Tuning a nanobody against an MntA antitoxin

The target is a type VII toxin-antitoxin system MntA family adenylyltransferase antitoxin from Gammaproteobacteria.

Target sequence: MTSKQNDIIKQLKELAENNADIAVLWLYGSRAKGTEHENSDYDLAIAFKDFSLSNEDAYLRPNLLKLDIATALQYPEDKISVVDVNRAPVYLAFNIIETGVVLYTDGSNRFYTECNRVWSQLNYLQKENRLE

Starting nanobody, numbered sequentially along the chain: QVQLVESGGGLVQAGGSLRLSCAASRRTDSIYRMAWFRQAPGKEREFVAKILWVIGFTTYGDSVKGRFTISRDKGKNTVYLQMDSLKPEDTAVYYCAANAPGDDYPAGYVFKYWGQGTQVTVSS

All structures and binding outcomes here come from computation, and none has been measured.

Q: How does the starting nanobody fare with p.Tyr32Glu, p.Phe57Asn, p.Asn99Arg and p.Pro106Ile?

A: It ranks better and becomes the current lead. Binder position 32 stays against target Val102 and Phe111, while its hydrogen bond moves from the backbone of target Ile97 to that of Val102. Arg99 adds contact with target Val101 and bonds to the Val102 backbone, Ile106 meets target Asn6, and Asn57 loses most of phenylalanine's packing. The gains may outweigh that loss, but no single substitution can be credited.

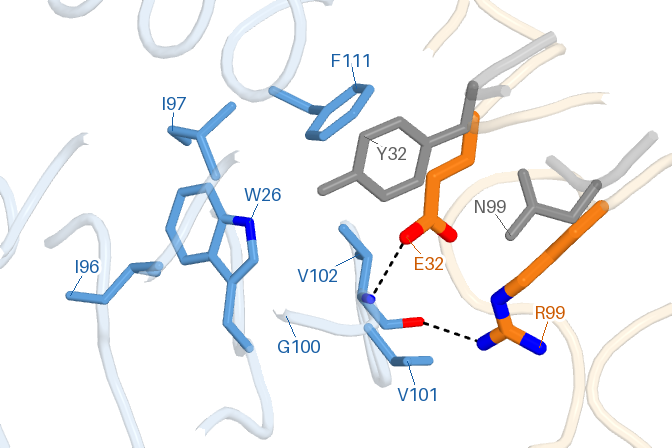
Substitutions p.Tyr32Glu and p.Asn99Arg near target Val101, Val102 and Phe111, with old side chains gray, new ones orange and target residues blue. Throughout, dashed lines are the polar contacts of just the one model drawn; the text follows the consensus of the predictions, so the two can differ.

Q: What follows from p.Glu32Tyr, p.Ile55Gly, p.Asn57Phe and p.Arg99Asp?

A: This design ranks far worse than the current lead and cannot be placed reliably on the target. Two substitutions simply restore starting residues. The likelier causes are removing Ile55, which rests against target Cys115 and Trp119, and replacing the long Arg99 with a short acid.

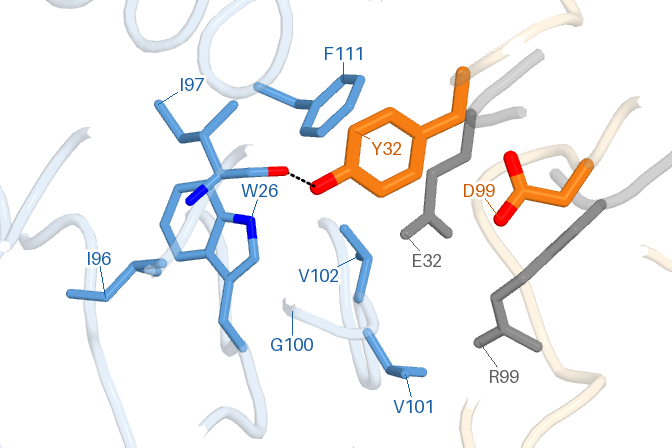
Substitutions p.Glu32Tyr and p.Arg99Asp near target Val101, Val102 and Phe111.

Q: What does p.Asp103Phe do on its own?

A: Predicted binding is far weaker, with no dependable pose. Binder Asp103 only grazes target Val102, so its contacts do not explain the drop. A bulky ring here may disturb the shape of CDR3, the third binding loop.

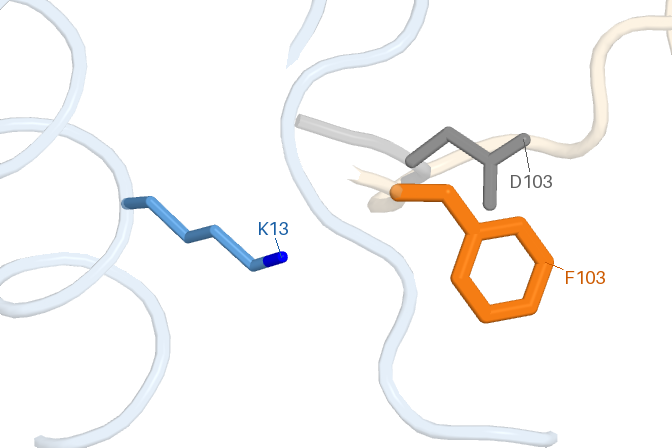
Substitution p.Asp103Phe, overlaid on the earlier design's pose, near target Lys13.

Q: How does the design respond to p.Tyr105Thr?

A: It ranks far worse, and its placement becomes uncertain. Binder Tyr105 lies against target Ile9, Leu27, Val101 and Leu103 and hydrogen bonds to the backbone of Arg31. Threonine also has a hydroxyl, but is probably too short to cover that hydrophobic patch or reach that backbone.

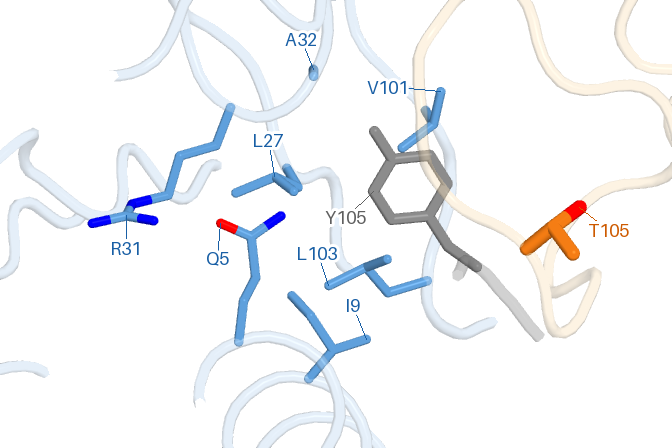
Substitution p.Tyr105Thr among target Ile9, Leu27, Arg31, Val101 and Leu103.

Q: And p.Tyr109Val, further along the same loop?

A: The design ranks better, so Val109 joins the current lead. Neither side chain keeps a steady contact with the target, which leaves the gain unexplained by the interface. An effect on the loop's own conformation is possible.

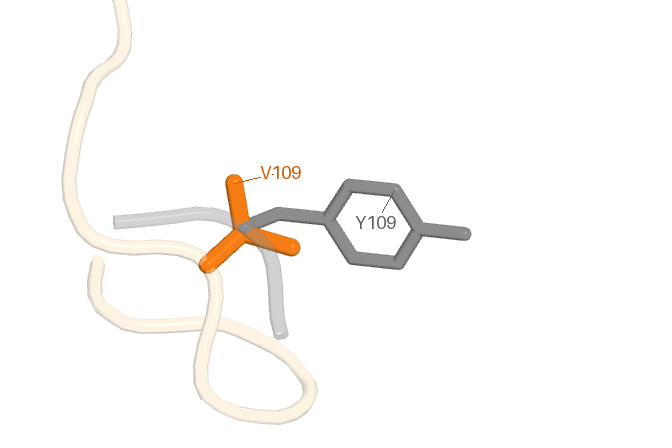
Substitution p.Tyr109Val, with no target residue near enough to draw.

Q: What happens with p.Asn57Ala?

A: The nanobody is predicted to bind more weakly. Its Asn57 brushes target Phe94, Glu98 and Trp119, whereas alanine retains only a faint contact with Phe94. Shortening the side chain seems to leave this largely aromatic patch less covered.

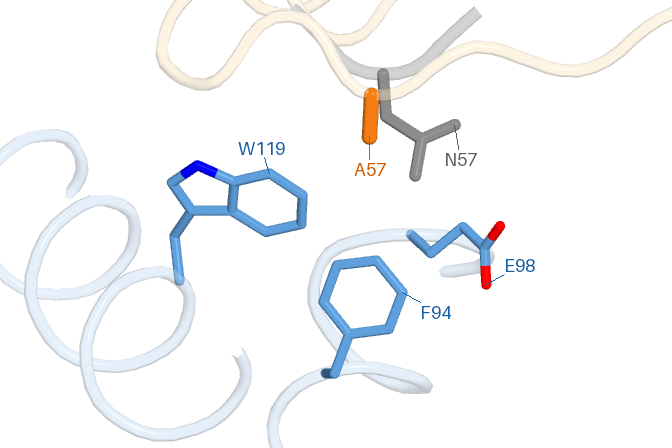
Substitution p.Asn57Ala beside target Phe94, Glu98 and Trp119.

Q: Where does a design with p.Arg33Glu, p.Val54Ile, p.Gly102Ser and p.Asp104Tyr rank?

A: It ranks far worse, with no trustworthy pose. In the current lead, Arg33 bonds to the backbone of target Gly100, Gly102 pairs backbone to backbone with target Val102, and Asp104 forms a salt bridge with target Lys13. Tyrosine cannot keep that bridge, and the other bonds may suffer too, but the effects cannot be separated.

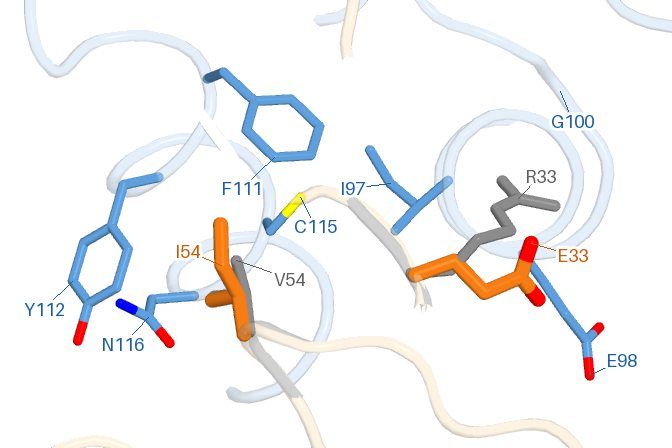
Substitutions p.Val54Ile and p.Arg33Glu, overlaid on the earlier pose, near target Glu98, Gly100, Tyr112 and Cys115.

Q: What about p.Glu32Asp, p.Arg33Tyr, p.Leu52Phe and p.Tyr105Phe?

A: Much weaker binding is predicted, and the complex is poorly defined. Binder Glu32, Arg33 and Tyr105 all hydrogen bond to the target's backbone in the current lead. Such bonds need precise reach, so even shortening an acid or deleting a hydroxyl could contribute.

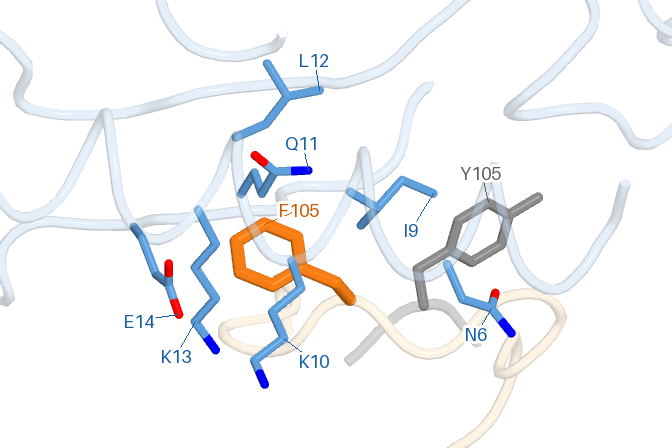
Substitution p.Tyr105Phe, overlaid on the earlier pose, with target Asn6, Ile9 and Lys13.

Q: How do p.Glu32Leu, p.Val54Arg, p.Asn57Ser and p.Gly102Val perform together?

A: They rank far worse and yield no reliable placement. Leucine cannot make the side-chain bond from binder Glu32 to target Val102, and arginine brings bulk and charge where Val54 meets target Tyr112 and Cys115. Valine may also crowd the backbone pairing at binder position 102. Any of these could matter.

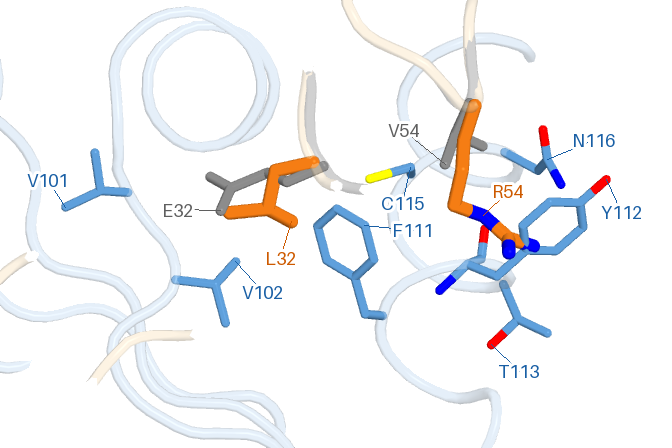
Substitutions p.Glu32Leu and p.Val54Arg, overlaid on the earlier pose, near target Val102, Phe111, Tyr112 and Cys115.

Q: What does p.Asn57Phe do alone?

A: This design is predicted to bind more tightly and becomes the current lead. The restored ring sits firmly against target Phe94, Glu98 and Trp119, which asparagine only skims, and binder Arg33 regains a bond to the Glu98 backbone. This suggests that the first design improved despite losing its phenylalanine: a favorable group can hide an unfavorable member.

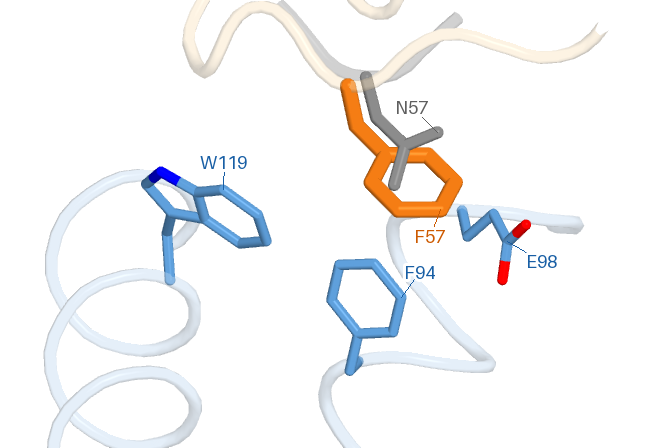
Substitution p.Asn57Phe beside target Phe94, Glu98 and Trp119.

Q: What comes of p.Phe57Tyr, p.Ala100Leu, p.Gly102Ala and p.Ala107Pro?

A: The ranking is far worse. Binder Tyr57 keeps phenylalanine's contacts, and Leu100 has no steady partner. Ala102 still pairs with target Val102 and now meets Tyr104, but loses the backbone bond to Lys13. Pro107 trades a bond to target Asn6 for packing, and binder Glu32 loses its hold on target Val102 and Phe111. The new contacts apparently do not make up for these losses.

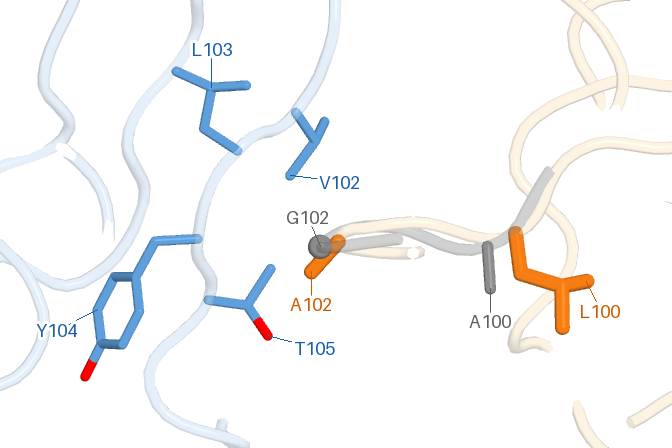
Substitutions p.Gly102Ala and p.Ala100Leu along target Val102, Leu103, Tyr104 and Thr105.

Q: How does a design carrying p.Val54Asp, p.Pro101Thr, p.Gly102Pro and p.Asp103Tyr compare?

A: It ranks far worse, and no clear pose emerges. Polar residues replace binder Val54 and Pro101, which cover largely nonpolar target surface, and proline removes the backbone NH at binder position 102. A ring at binder position 103 is also suspect, given the phenylalanine result.

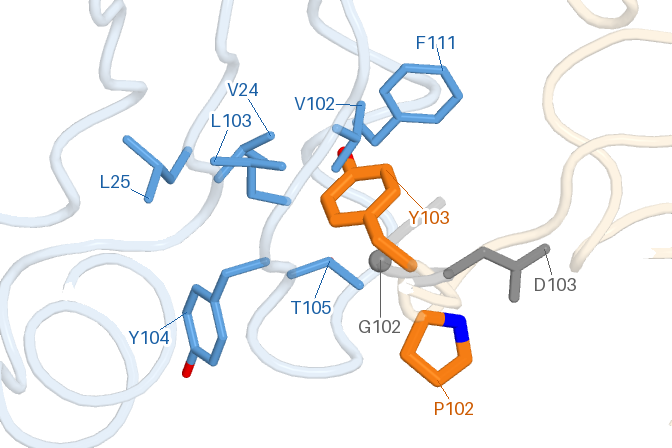
Substitutions p.Asp103Tyr and p.Gly102Pro, overlaid on the earlier pose, near target Val102, Tyr104 and Phe111.

Q: What is the effect of p.Val109Thr?

A: The ranking is essentially unchanged, and the current lead keeps valine. Neither residue steadily engages the target. Both are small and branched, so shape may count for more than polarity here.

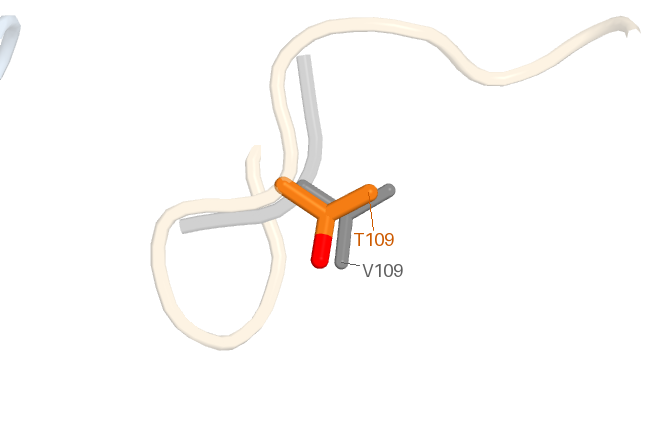
Substitution p.Val109Thr, with no target residue within drawing range.

Q: And next door, p.Gly108Tyr?

A: Binding is predicted to be far weaker. Glycine has no lasting target contact and tyrosine merely grazes target Gly34, so contacts offer little explanation. The loop may need glycine's small size or backbone freedom.

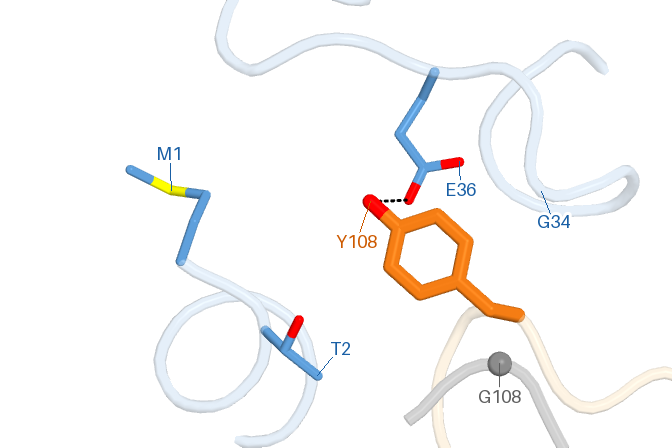
Substitution p.Gly108Tyr near target Met1, Thr2, Gly34 and Glu36.

Q: What results from p.Leu52Asn, p.Phe57His, p.Ala100Leu and p.Val110Ile?

A: The design ranks better, and all four substitutions enter the current lead. Where binder Leu52 rests against target Ile97 and Glu98, Asn52 hydrogen bonds to the Ile97 backbone and to Glu98. His57 preserves the ring contacts and also bonds to target Glu98. Leu100 has no steady contact, and Ile110 touches target Val101 more lightly than valine does. Giving the target's acid polar partners plausibly helps, though no substitution is tested alone.

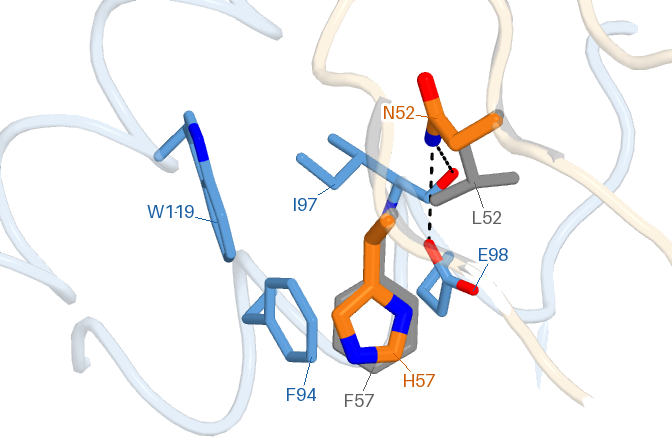
Substitutions p.Phe57His and p.Leu52Asn beside target Phe94, Ile97, Glu98 and Trp119.

Q: How do p.Lys50Glu, p.Asn52Ser, p.Pro101Leu and p.Gly102Pro fare?

A: Together they rank far worse. Binder Pro102 lies against target Val102 and Tyr104 but loses glycine's backbone bonds to Val102 and Lys13. Ser52 keeps the bond to target Glu98 but not to Ile97, Glu50 lacks lysine's faint contact with Glu98, and Leu101 adds target Thr105. Binder Glu32 also lets go of target Val102. Lost bonding along this target strand is a likely contributor.

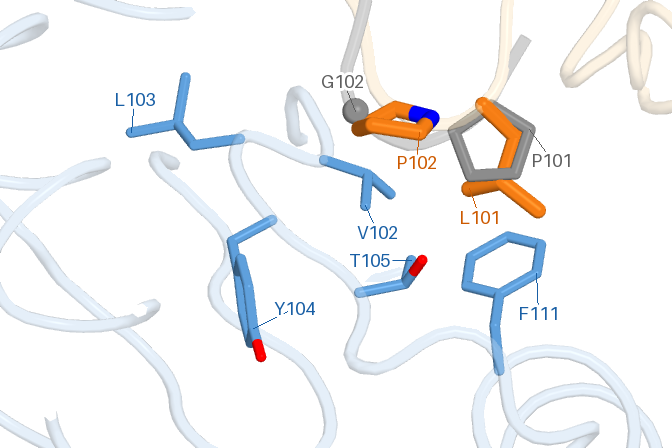
Substitutions p.Pro101Leu and p.Gly102Pro near target Val102, Tyr104, Thr105 and Phe111.

Q: What do p.Ile55Ser, p.His57Phe, p.Arg99Asn and p.Tyr105Phe do?

A: Predicted binding weakens greatly, and the pose is uncertain. Serine offers less surface to target Cys115 and Trp119, and asparagine lacks arginine's reach toward target Val101 and Val102. The phenylalanines cannot make side-chain bonds to target Glu98 or the backbone of Arg31 and Ala32. These losses may add up.

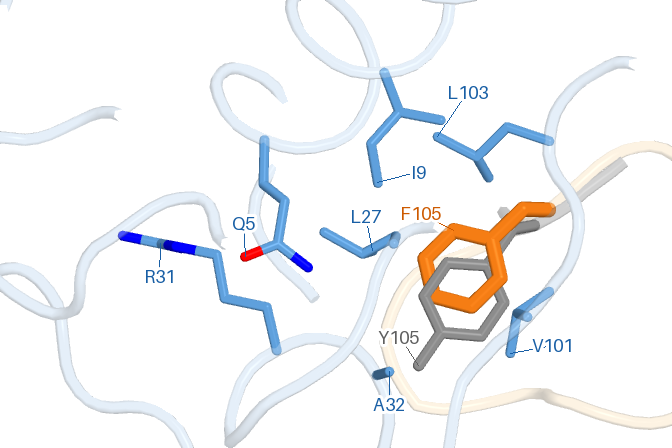
Substitution p.Tyr105Phe among target Ile9, Leu27, Arg31 and Ala32.

The best design overall carries p.Tyr32Glu, p.Leu52Asn, p.Phe57His, p.Asn99Arg, p.Ala100Leu, p.Pro106Ile, p.Tyr109Val and p.Val110Ile. It ranks far better than the start, and its interface is predicted with confidence.

Final sequence: QVQLVESGGGLVQAGGSLRLSCAASRRTDSIERMAWFRQAPGKEREFVAKINWVIGHTTYGDSVKGRFTISRDKGKNTVYLQMDSLKPEDTAVYYCAARLPGDDYIAGVIFKYWGQGTQVTVSS

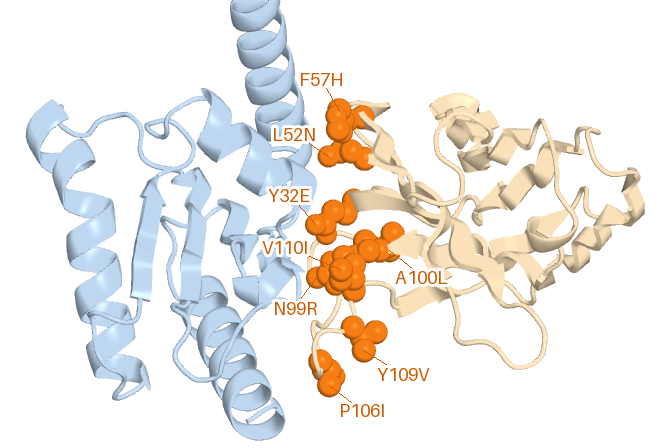
The final complex, with the target pale blue, the binder pale orange and side chains that differ from the start as orange spheres.

The predictions favor a binder that hydrogen bonds to the target's backbone around Gly100 and Val102, here through binder Glu32, Arg33, Arg99 and Gly102. They favor tyrosine at binder position 105, with its ring against target Ile9, Leu27, Val101 and Leu103 and its hydroxyl within reach of backbone. Binder position 57 suits a ring against target Phe94 and Trp119, and in the best design His57 and Asn52 both bond to target Glu98. The binder's nonpolar Val54, Ile55 and Pro101 cover the target helix from Phe111 to Trp119, while its Asp104 pairs with target Lys13.

On the binder, the predictions disfavor alanine at 57, phenylalanine at 103, threonine at 105 and tyrosine at 108, and they prefer a small branched residue to tyrosine at 109. Every design replacing binder Gly102 or shrinking Ile55 also ranks far worse, always alongside other substitutions, so keeping both is the cautious reading.